A nanobody against a SnoaL-like domain protein

Our target is a SnoaL-like domain-containing protein from a Verrucomicrobiota bacterium: MNEDAALSMLLRNLKHDQVYAKRISLDCVTFDTEEKTNAYFQFALRENHTAKCGGDPDTSPIVDRYRVYRASGKIEWLNAVEDNWQPYNRSRIK

Our starting binder is a nanobody of 125 residues: QVQLVETGGGLVQAGGSLRLSCAASGRTSDIKTMAWFRQAPGTEREFVALIVGFGKTHYADSVKGRFVISRDNDKNMAYLQMNSLKSEDTAIYYCGAELRYVLGPLKGDDGRVYWGQGTQVTVSS

Backbone model:
């Protein structure tokens, strides 16, 4: 799958599972593509600080990082505390 | 290094329709989101609509149900179909390109957005 399809699939899972419903609206985020490999795309989810979304307009903090695998569609999440990539699991991501 | 050129502006009667086009050139593979803004005399630039590469859209409340944004990724084009036009829609319309996936409104003064030179839309009563 291409980059756009990978992000579309990631976004559908995050919306369906309501991963950020208690933290930030998905209309108030951006996704930066940090890495493209033959195996996966790596995305950084960042807060998008605008007048509507709030926050310091000069900052865009990272919320989470994800990998979407091109062939399988598998999603991994970076556990920043453990510094390792884990299978996407809604109950693990607060 | 992205360049944007808007076309399709003009004079139209209230209740009429116009279709704006935006052609992107340069490093077009880096464009993740295309958008339309507008600016009337004496006002700040106002967000109108955006579309990300996979087709998700977001609209300003003032244009919902009347305007439709679309894009053709193969041609590096974005379009704004404007229906049921009102005198308050009179403005210079600017195409914007963003290198991030943005799912909600963009700021009109965001220095990370590439802008075209604009096309005038005038709605007469």
């Amino acid at each position: 799958m291409n980059e756009d399809a990978a992000l579309s699939m990631l976004l559908r899972n995050l919306k369906h599972d309501q991963v950020y419903a208690k933290r930030i609206s998905l209309d108030c985020v951006t996704f930066d593509t940090e890495e493209k490999t033959n195996a996966y795309f790596q995305f950084a989810l960042r807060e998008n600080h605008t007048a509507k979304c709030g926050g310091d307009p000069d900052t865009s903090p990272i919320v989470d990082r994800y990998r979407v695998y091109r062939a399988s569609g598998k999603i991994e999440w970076l556990n920043a505390v453990e510094d390792n990539w884990q299978p996407y699991n809604r109950s693990r991501i607060k | 290094q992205v360049q944007l050129v808007e076309t399709g502006g003009g004079l139209v009667q209230a209740g009429g329709s116009l279709r704006l086009s935006c052609a992107a050139s340069g490093r077009t593979s880096d464009i993740k989101t295309m958008a339309w803004f507008r600016q009337a005399p004496g006002t700040e630039r106002e967000f109108v609509a955006l579309i990300v590469g996979f087709g998700k859209t977001h609209y300003a409340d003032s244009v919902k149900g009347r305007f439709v944004i679309s894009r053709d990724n193969d041609k590096n084009m974005a379009y704004l179909q404007m229906n049921s036009l009102k005198s308050e829609d009179t403005a210079i319309y600017y195409c914007g390109a963003e290198l991030r996936y943005v799912l909600g409104p963009l700021k009109g003064d965001d220095g990370r957005v590439y802008w075209g030179q604009g096309t005038q839309v005038t709605v007469s009563s």

The site spans a helical stretch of the target (E3, D4, L7, S8, L11, K15), a strand (V29 to T33), and loops carrying L26, D27, N48 to K52, and P57. The nanobody faces it with all three CDR loops, and I number its residues sequentially, without an antibody scheme. Every structure and binding change here is a computer's prediction, not an observation.

Mutant 1. Given F54->I + Y101->V, the model expects greatly diminished binding. It finds no reliable pose. In the starting binder, F54 rests on the target's D4, L7, S8 and L11. Y101 packs against E3, L7 and F31, hydrogen-bonds to E3 and D4, and pairs backbones with F31. Two smaller, branched side chains probably cannot cover that surface.

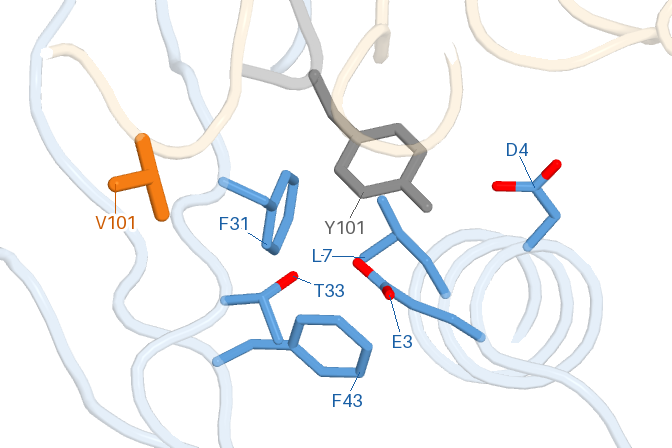
Y101->V overlaid on the earlier pose near E3, D4, L7 and F31, with the old side chain gray, the new one orange and target residues blue. Here and below, any dashes link polar atoms that lie close in one sampled model; the discussion ignores those that don't recur across predictions.

Mutant 2. Once R100->Y + Y101->H is made, the binder is predicted to grip far more loosely. The model cannot place it with confidence. R100 lies against the target's T30 and D32, so both mutations disturb the stretch of CDR3 that meets the strand, and either could be responsible.

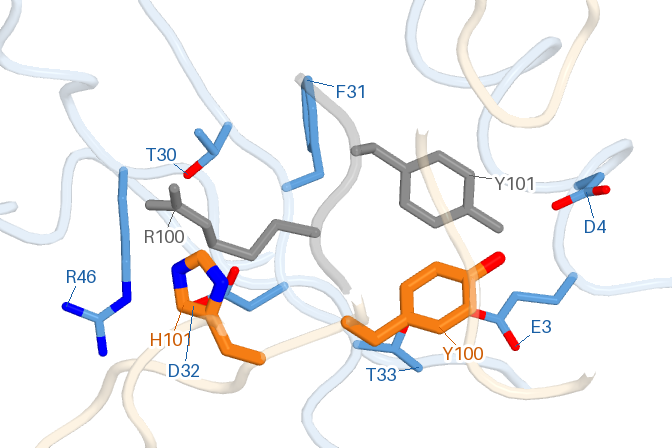
R100->Y + Y101->H overlaid on the earlier pose near E3, D4 and T30 to T33.

Mutant 3. With K107->R + G111->P, the binder likely ranks above the starting design. Arginine keeps lysine's packing on the target's T50 and adds a hydrogen bond to the backbone of P57, plausibly through its longer reach. Position 111 makes no lasting contact before or after, though proline may stiffen CDR3. We cannot divide the credit, and Y101 loses its hydrogen bond to E3 along the way. We carry both mutations forward.

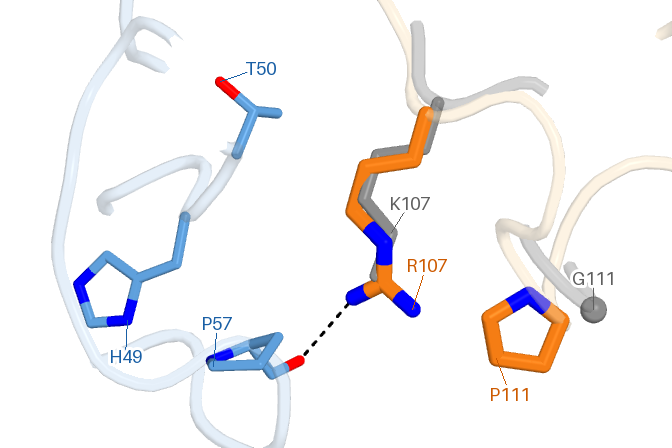
K107->R + G111->P with the target's H49, T50 and P57.

Mutant 4. Let's talk about K32->S + R112->N. It badly hurts predicted binding, leaving no dependable pose. The binder's K32 forms a salt bridge with the target's E3, while R112 only grazes S60. Serine has neither the charge nor the length for that bridge, which makes it my first suspect.

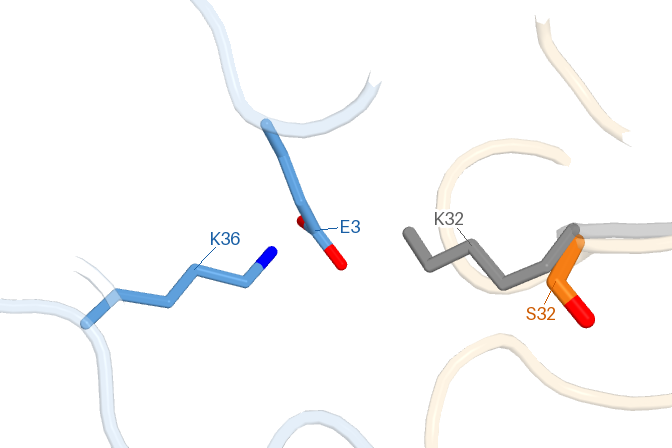
K32->S overlaid on the earlier pose near the target's E3 and K36.

Mutant 5. What Y101->H + G104->H does to predicted binding is reduce it sharply. No convincing complex emerges. Histidine is shorter than tyrosine and may not reach the target's D4 while covering L7 and F31. The second histidine adds bulk where glycine just brushes D27.

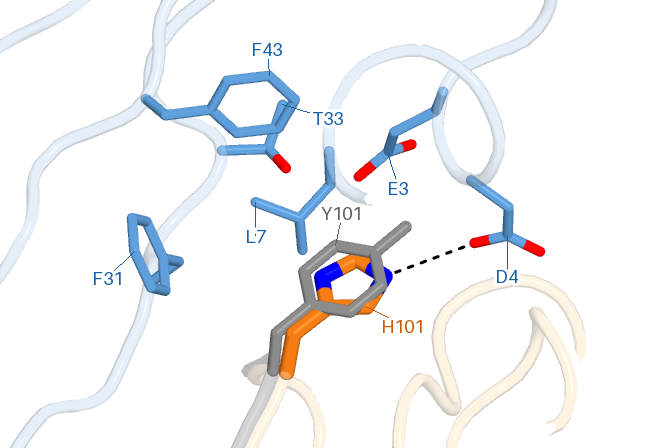
Y101->H with the target's E3, D4, L7 and F31.

Mutant 6. Given Y101->F + P105->N, we expect much weaker binding. The pose becomes uncertain. Phenylalanine keeps the ring but drops the hydroxyl, and with it the means to bond to the target's D4. It is tempting to blame that alone, but we also lose a proline that may shape the loop beside D27, N48, T50 and K52.

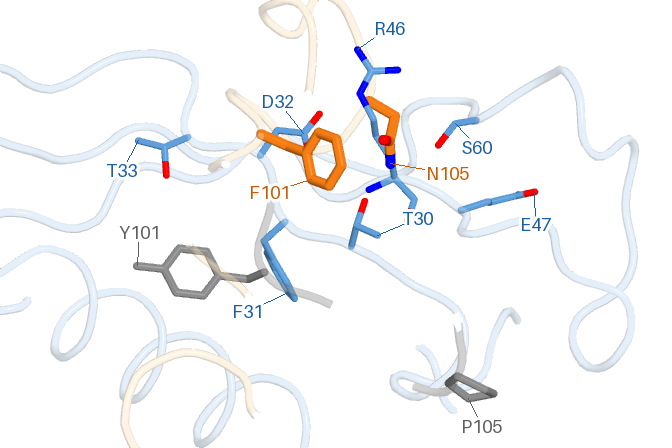
Y101->F + P105->N overlaid on the earlier pose near T30 to T33, R46 and E47.

Mutant 7. Once H58->Y + Y101->R is made, the modelled grip is far looser than in the best design so far. There is no trustworthy pose to inspect. The binder's H58 only skims D27 and K52. Arginine at 101 might seem suited to the acidic E3 and D4, but it is probably a poor substitute for a ring against L7 and F31.

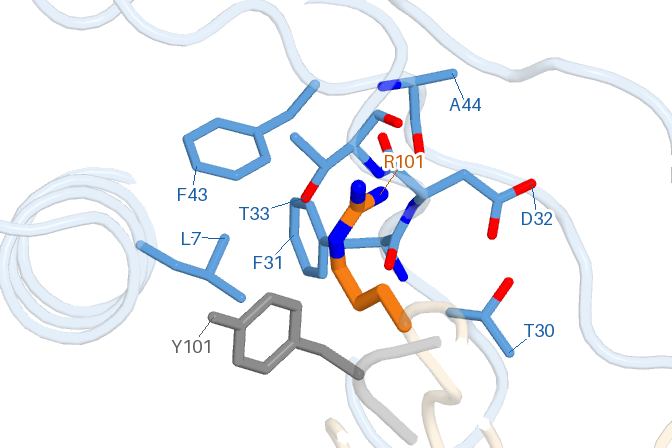
Y101->R overlaid on the earlier pose near L7, F31 and F43.

Mutant 8. With K56->Y + Y101->I, the binder likely ranks far below the best design so far. Here we do have a pose. Y56 packs on the target's L11 as lysine did, without a like charge near K15. I101 keeps L7, F31 and the backbone pairing, but loses E3 and D4. R100 also leaves D32, and R107 loses its bond to P57. I infer that hydrophobic packing alone is insufficient at 101.

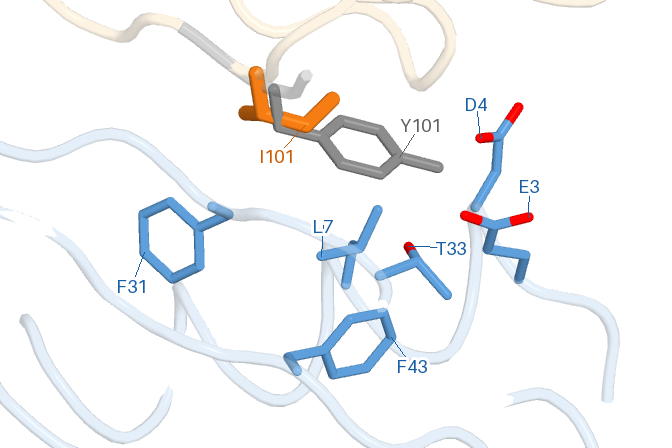
Y101->I with the target's E3, D4, L7 and F31.

Mutant 9. Let's talk about K32->R + R100->F. The prediction is a heavy loss of binding. The model settles on no clear arrangement. Arginine keeps the charge that pairs with the target's E3, but changes its geometry close to the positive K36. Phenylalanine, like tyrosine earlier, may fit awkwardly against T30 and D32.

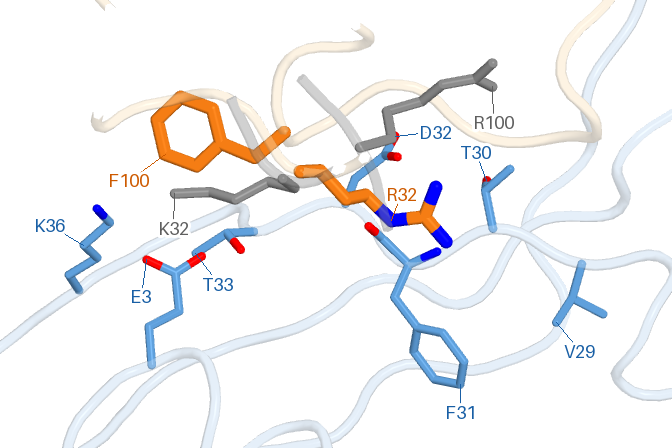
K32->R + R100->F overlaid on the earlier pose near E3, K36, T30 and D32.

Mutant 10. What F54->R + R107->Y does to computed binding is cut it drastically. The docking is no longer reliable. We put a charge where a ring covered the target's L7 and L11, and a ring where arginine bonded to the P57 backbone. Either mismatch could explain it.

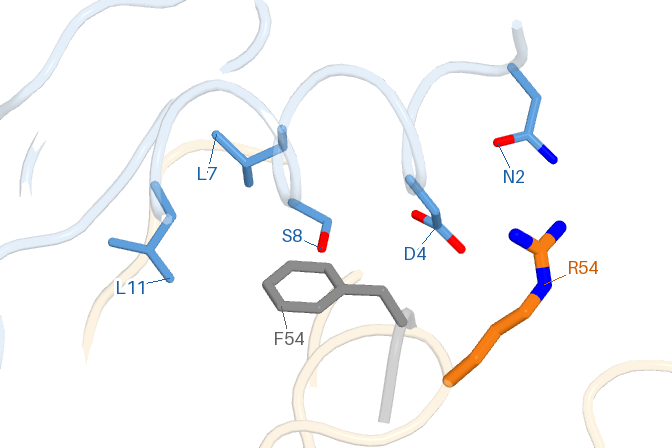
F54->R overlaid on the earlier pose near D4, L7, S8 and L11.

Mutant 11. Given G53->H + R112->L, the model expects diminished binding. Yet H53 packs on and hydrogen-bonds to the target's D4, which glycine hardly reached. R100 gains a salt bridge with D32, and Y101 regains its bond to E3. Against that, K56 leaves L11, Y101 stops packing on D4, R107 loses its bond to P57, and L112 has no steady partner. The new contacts seem to cost more than they bring.

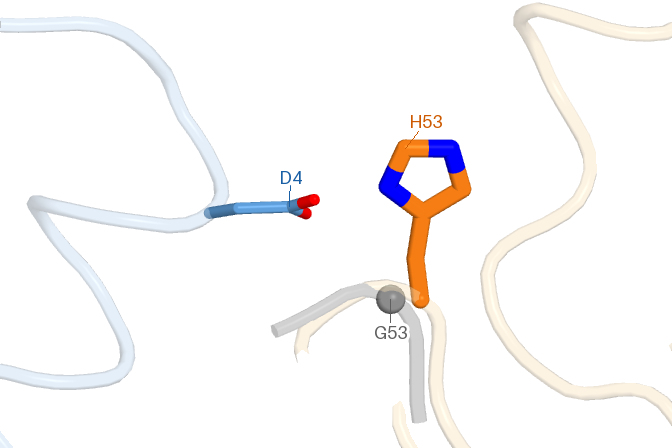
G53->H with the target's D4.

Mutant 12. Once G53->S + Y101->K is made, the binder should hold on far more loosely. The model offers no secure pose. Serine adds a side chain close to the target's D4. Lysine complements the acids nearby, but lacks the flat face that tyrosine lays on L7 and F31.

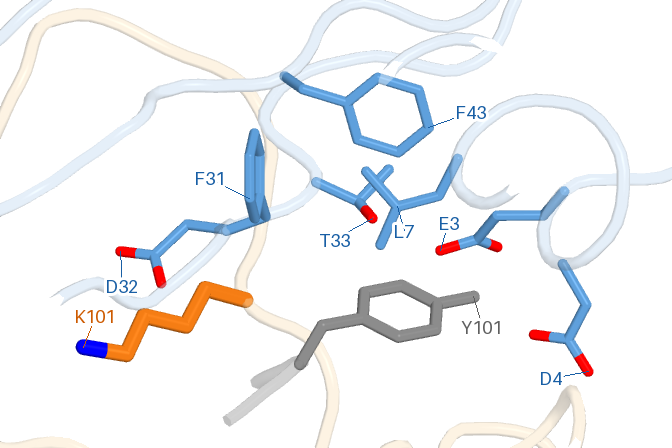
Y101->K overlaid on the earlier pose near E3, D4, L7 and F31.

Mutant 13. With F54->L + R107->T, the binder likely falls well below the best design so far. The pose shifts. L54 touches the target's D4 and A5, giving up L7, S8 and L11, while T107 keeps T50 but loses the bond to P57. K56 comes off L11, and Y101 no longer packs on D4. Shortening both side chains apparently unseats the binder.

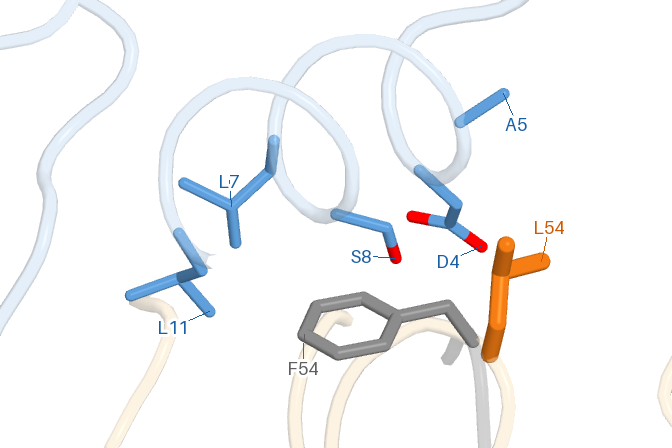
F54->L with the target's D4, A5, L7, S8 and L11.

Mutant 14. Let's talk about G53->E + R107->S. It severely hurts modelled binding, and the binder's placement is doubtful. Glutamate brings a negative charge next to the target's D4, where repulsion is likely, and serine is probably too short to reach the P57 backbone.

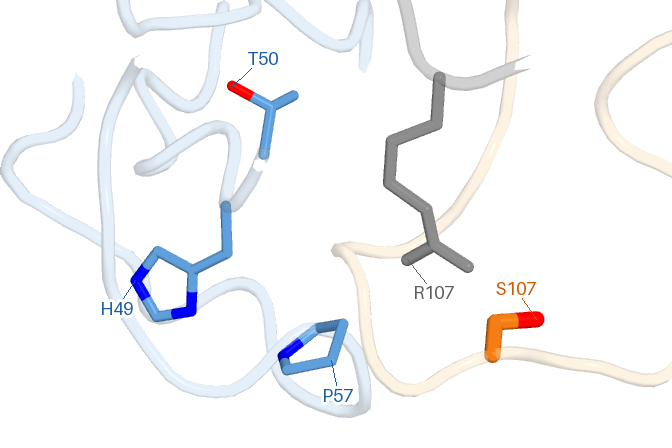
R107->S overlaid on the earlier pose near H49, T50 and P57.

Mutant 15. What V52->L + L99->G does to predicted binding is improve it. Neither binder position makes steady contact with the target, before or after. Y101 recovers its hydrogen bond to E3 and gives up packing on D4. The loops may settle differently, but the contacts do not really explain the gain. We keep both mutations.

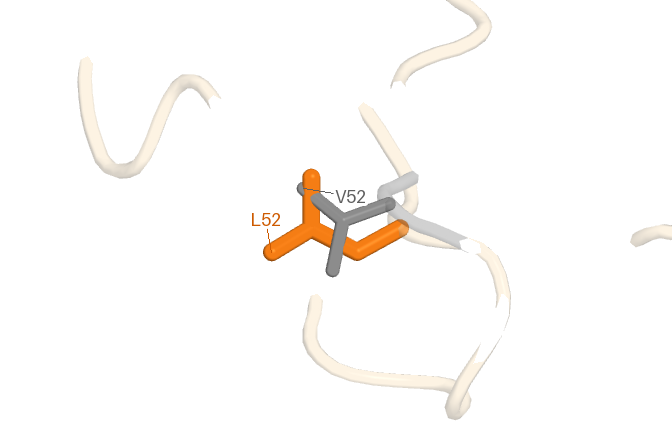
V52->L, with no target residue close enough to draw.

Mutant 16. Given F54->L + R112->K, the model expects far poorer binding. The binder moves, and neither new residue holds a contact. We lose F54's packing on the target's D4, L7 and S8, R112's faint touch on S60, and L103's packing on L26. Leucine at 54 has now accompanied a shifted pose twice, with different partners, which suggests that the ring matters.

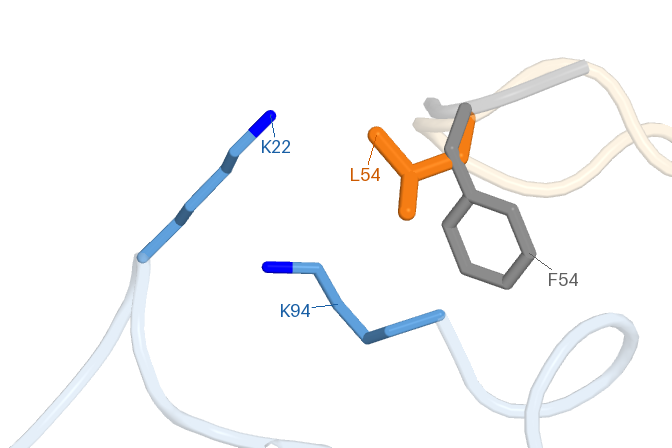
F54->L, with the old binder overlaid on the new pose, near the target's K22 and K94.

Mutant 17. Once Y101->N + G104->D is made, the predicted grip is much looser. No credible pose remains. Asparagine can hydrogen-bond, but is probably too small to join the target's E3 and D4 to its F31. Aspartate at 104 also sets one acid beside another, the target's D27.

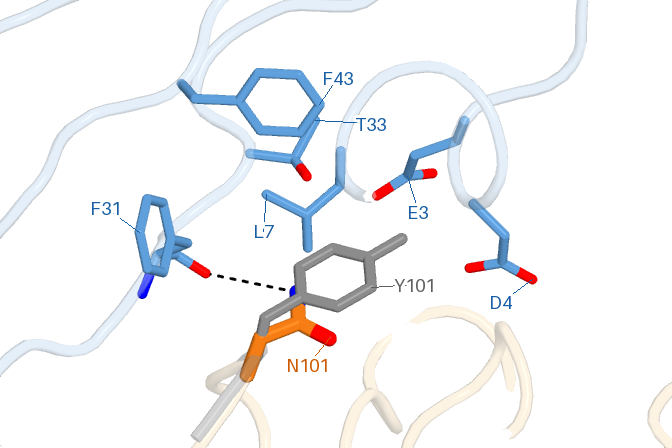
Y101->N with the target's E3, D4, L7 and F31.

Mutant 18. With E98->V + R100->V, the binder likely ranks above the best design so far. Valine at 100 packs on the target's T30 and D32 just as arginine did, so that packing needs no charge, and a branched residue may favor the extended backbone beside the strand. Position 98 has no steady contact either way. Farther along CDR3, P105 now packs on K52 and R112 hydrogen-bonds to N48. The gain belongs to the pair, and we keep both.

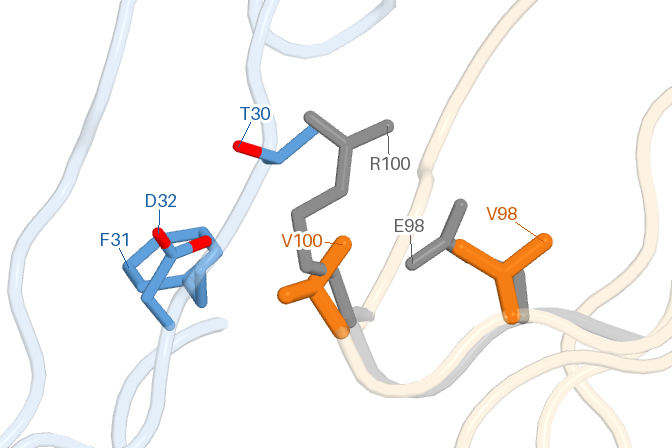
E98->V + R100->V with the target's T30, F31 and D32.

That last mutant is our best overall. It carries V52->L + E98->V + L99->G + R100->V + K107->R + G111->P, has a confidently modelled interface, and is predicted to bind far better than the starting design.

Its sequence is: QVQLVETGGGLVQAGGSLRLSCAASGRTSDIKTMAWFRQAPGTEREFVALILGFGKTHYADSVKGRFVISRDNDKNMAYLQMNSLKSEDTAIYYCGAVGVYVLGPLRGDDPRVYWGQGTQVTVSS

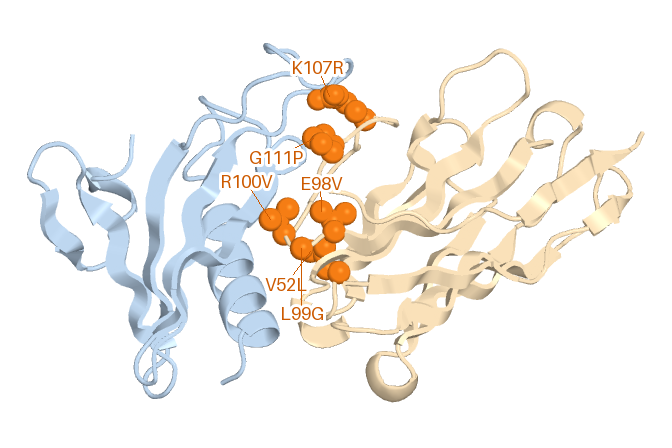
The final complex, with the target pale blue, the binder pale orange and side chains that differ from the start as orange spheres.

So what does this target want? Mutations always come in pairs here, so each preference is an inference. Above all, the predictions favor tyrosine at binder position 101, with a ring for the target's L7 and F31 and a hydroxyl for E3 and D4. They favor phenylalanine at 54 against the helix, and lysine at 32 opposite E3. Every mutant that replaces one of these three is predicted to bind far worse.

Along the target's strand, the predictions favor compact, nonpolar side chains. The binder's V100 and V102 lie on T30, and L103, never mutated, packs on L11, L26, V29 and F31 while pairing backbones with V29. At the target's loops, they favor arginine at 107 for T50 and P57, with P105 and R112 bonding to N48. Changes away from direct contact are worth trying too, since every predicted gain includes one.

The predictions argue against rings at 100, short side chains at 107, and replacing the glycines at 53 and 104, especially with acids that would face the target's D4 and D27.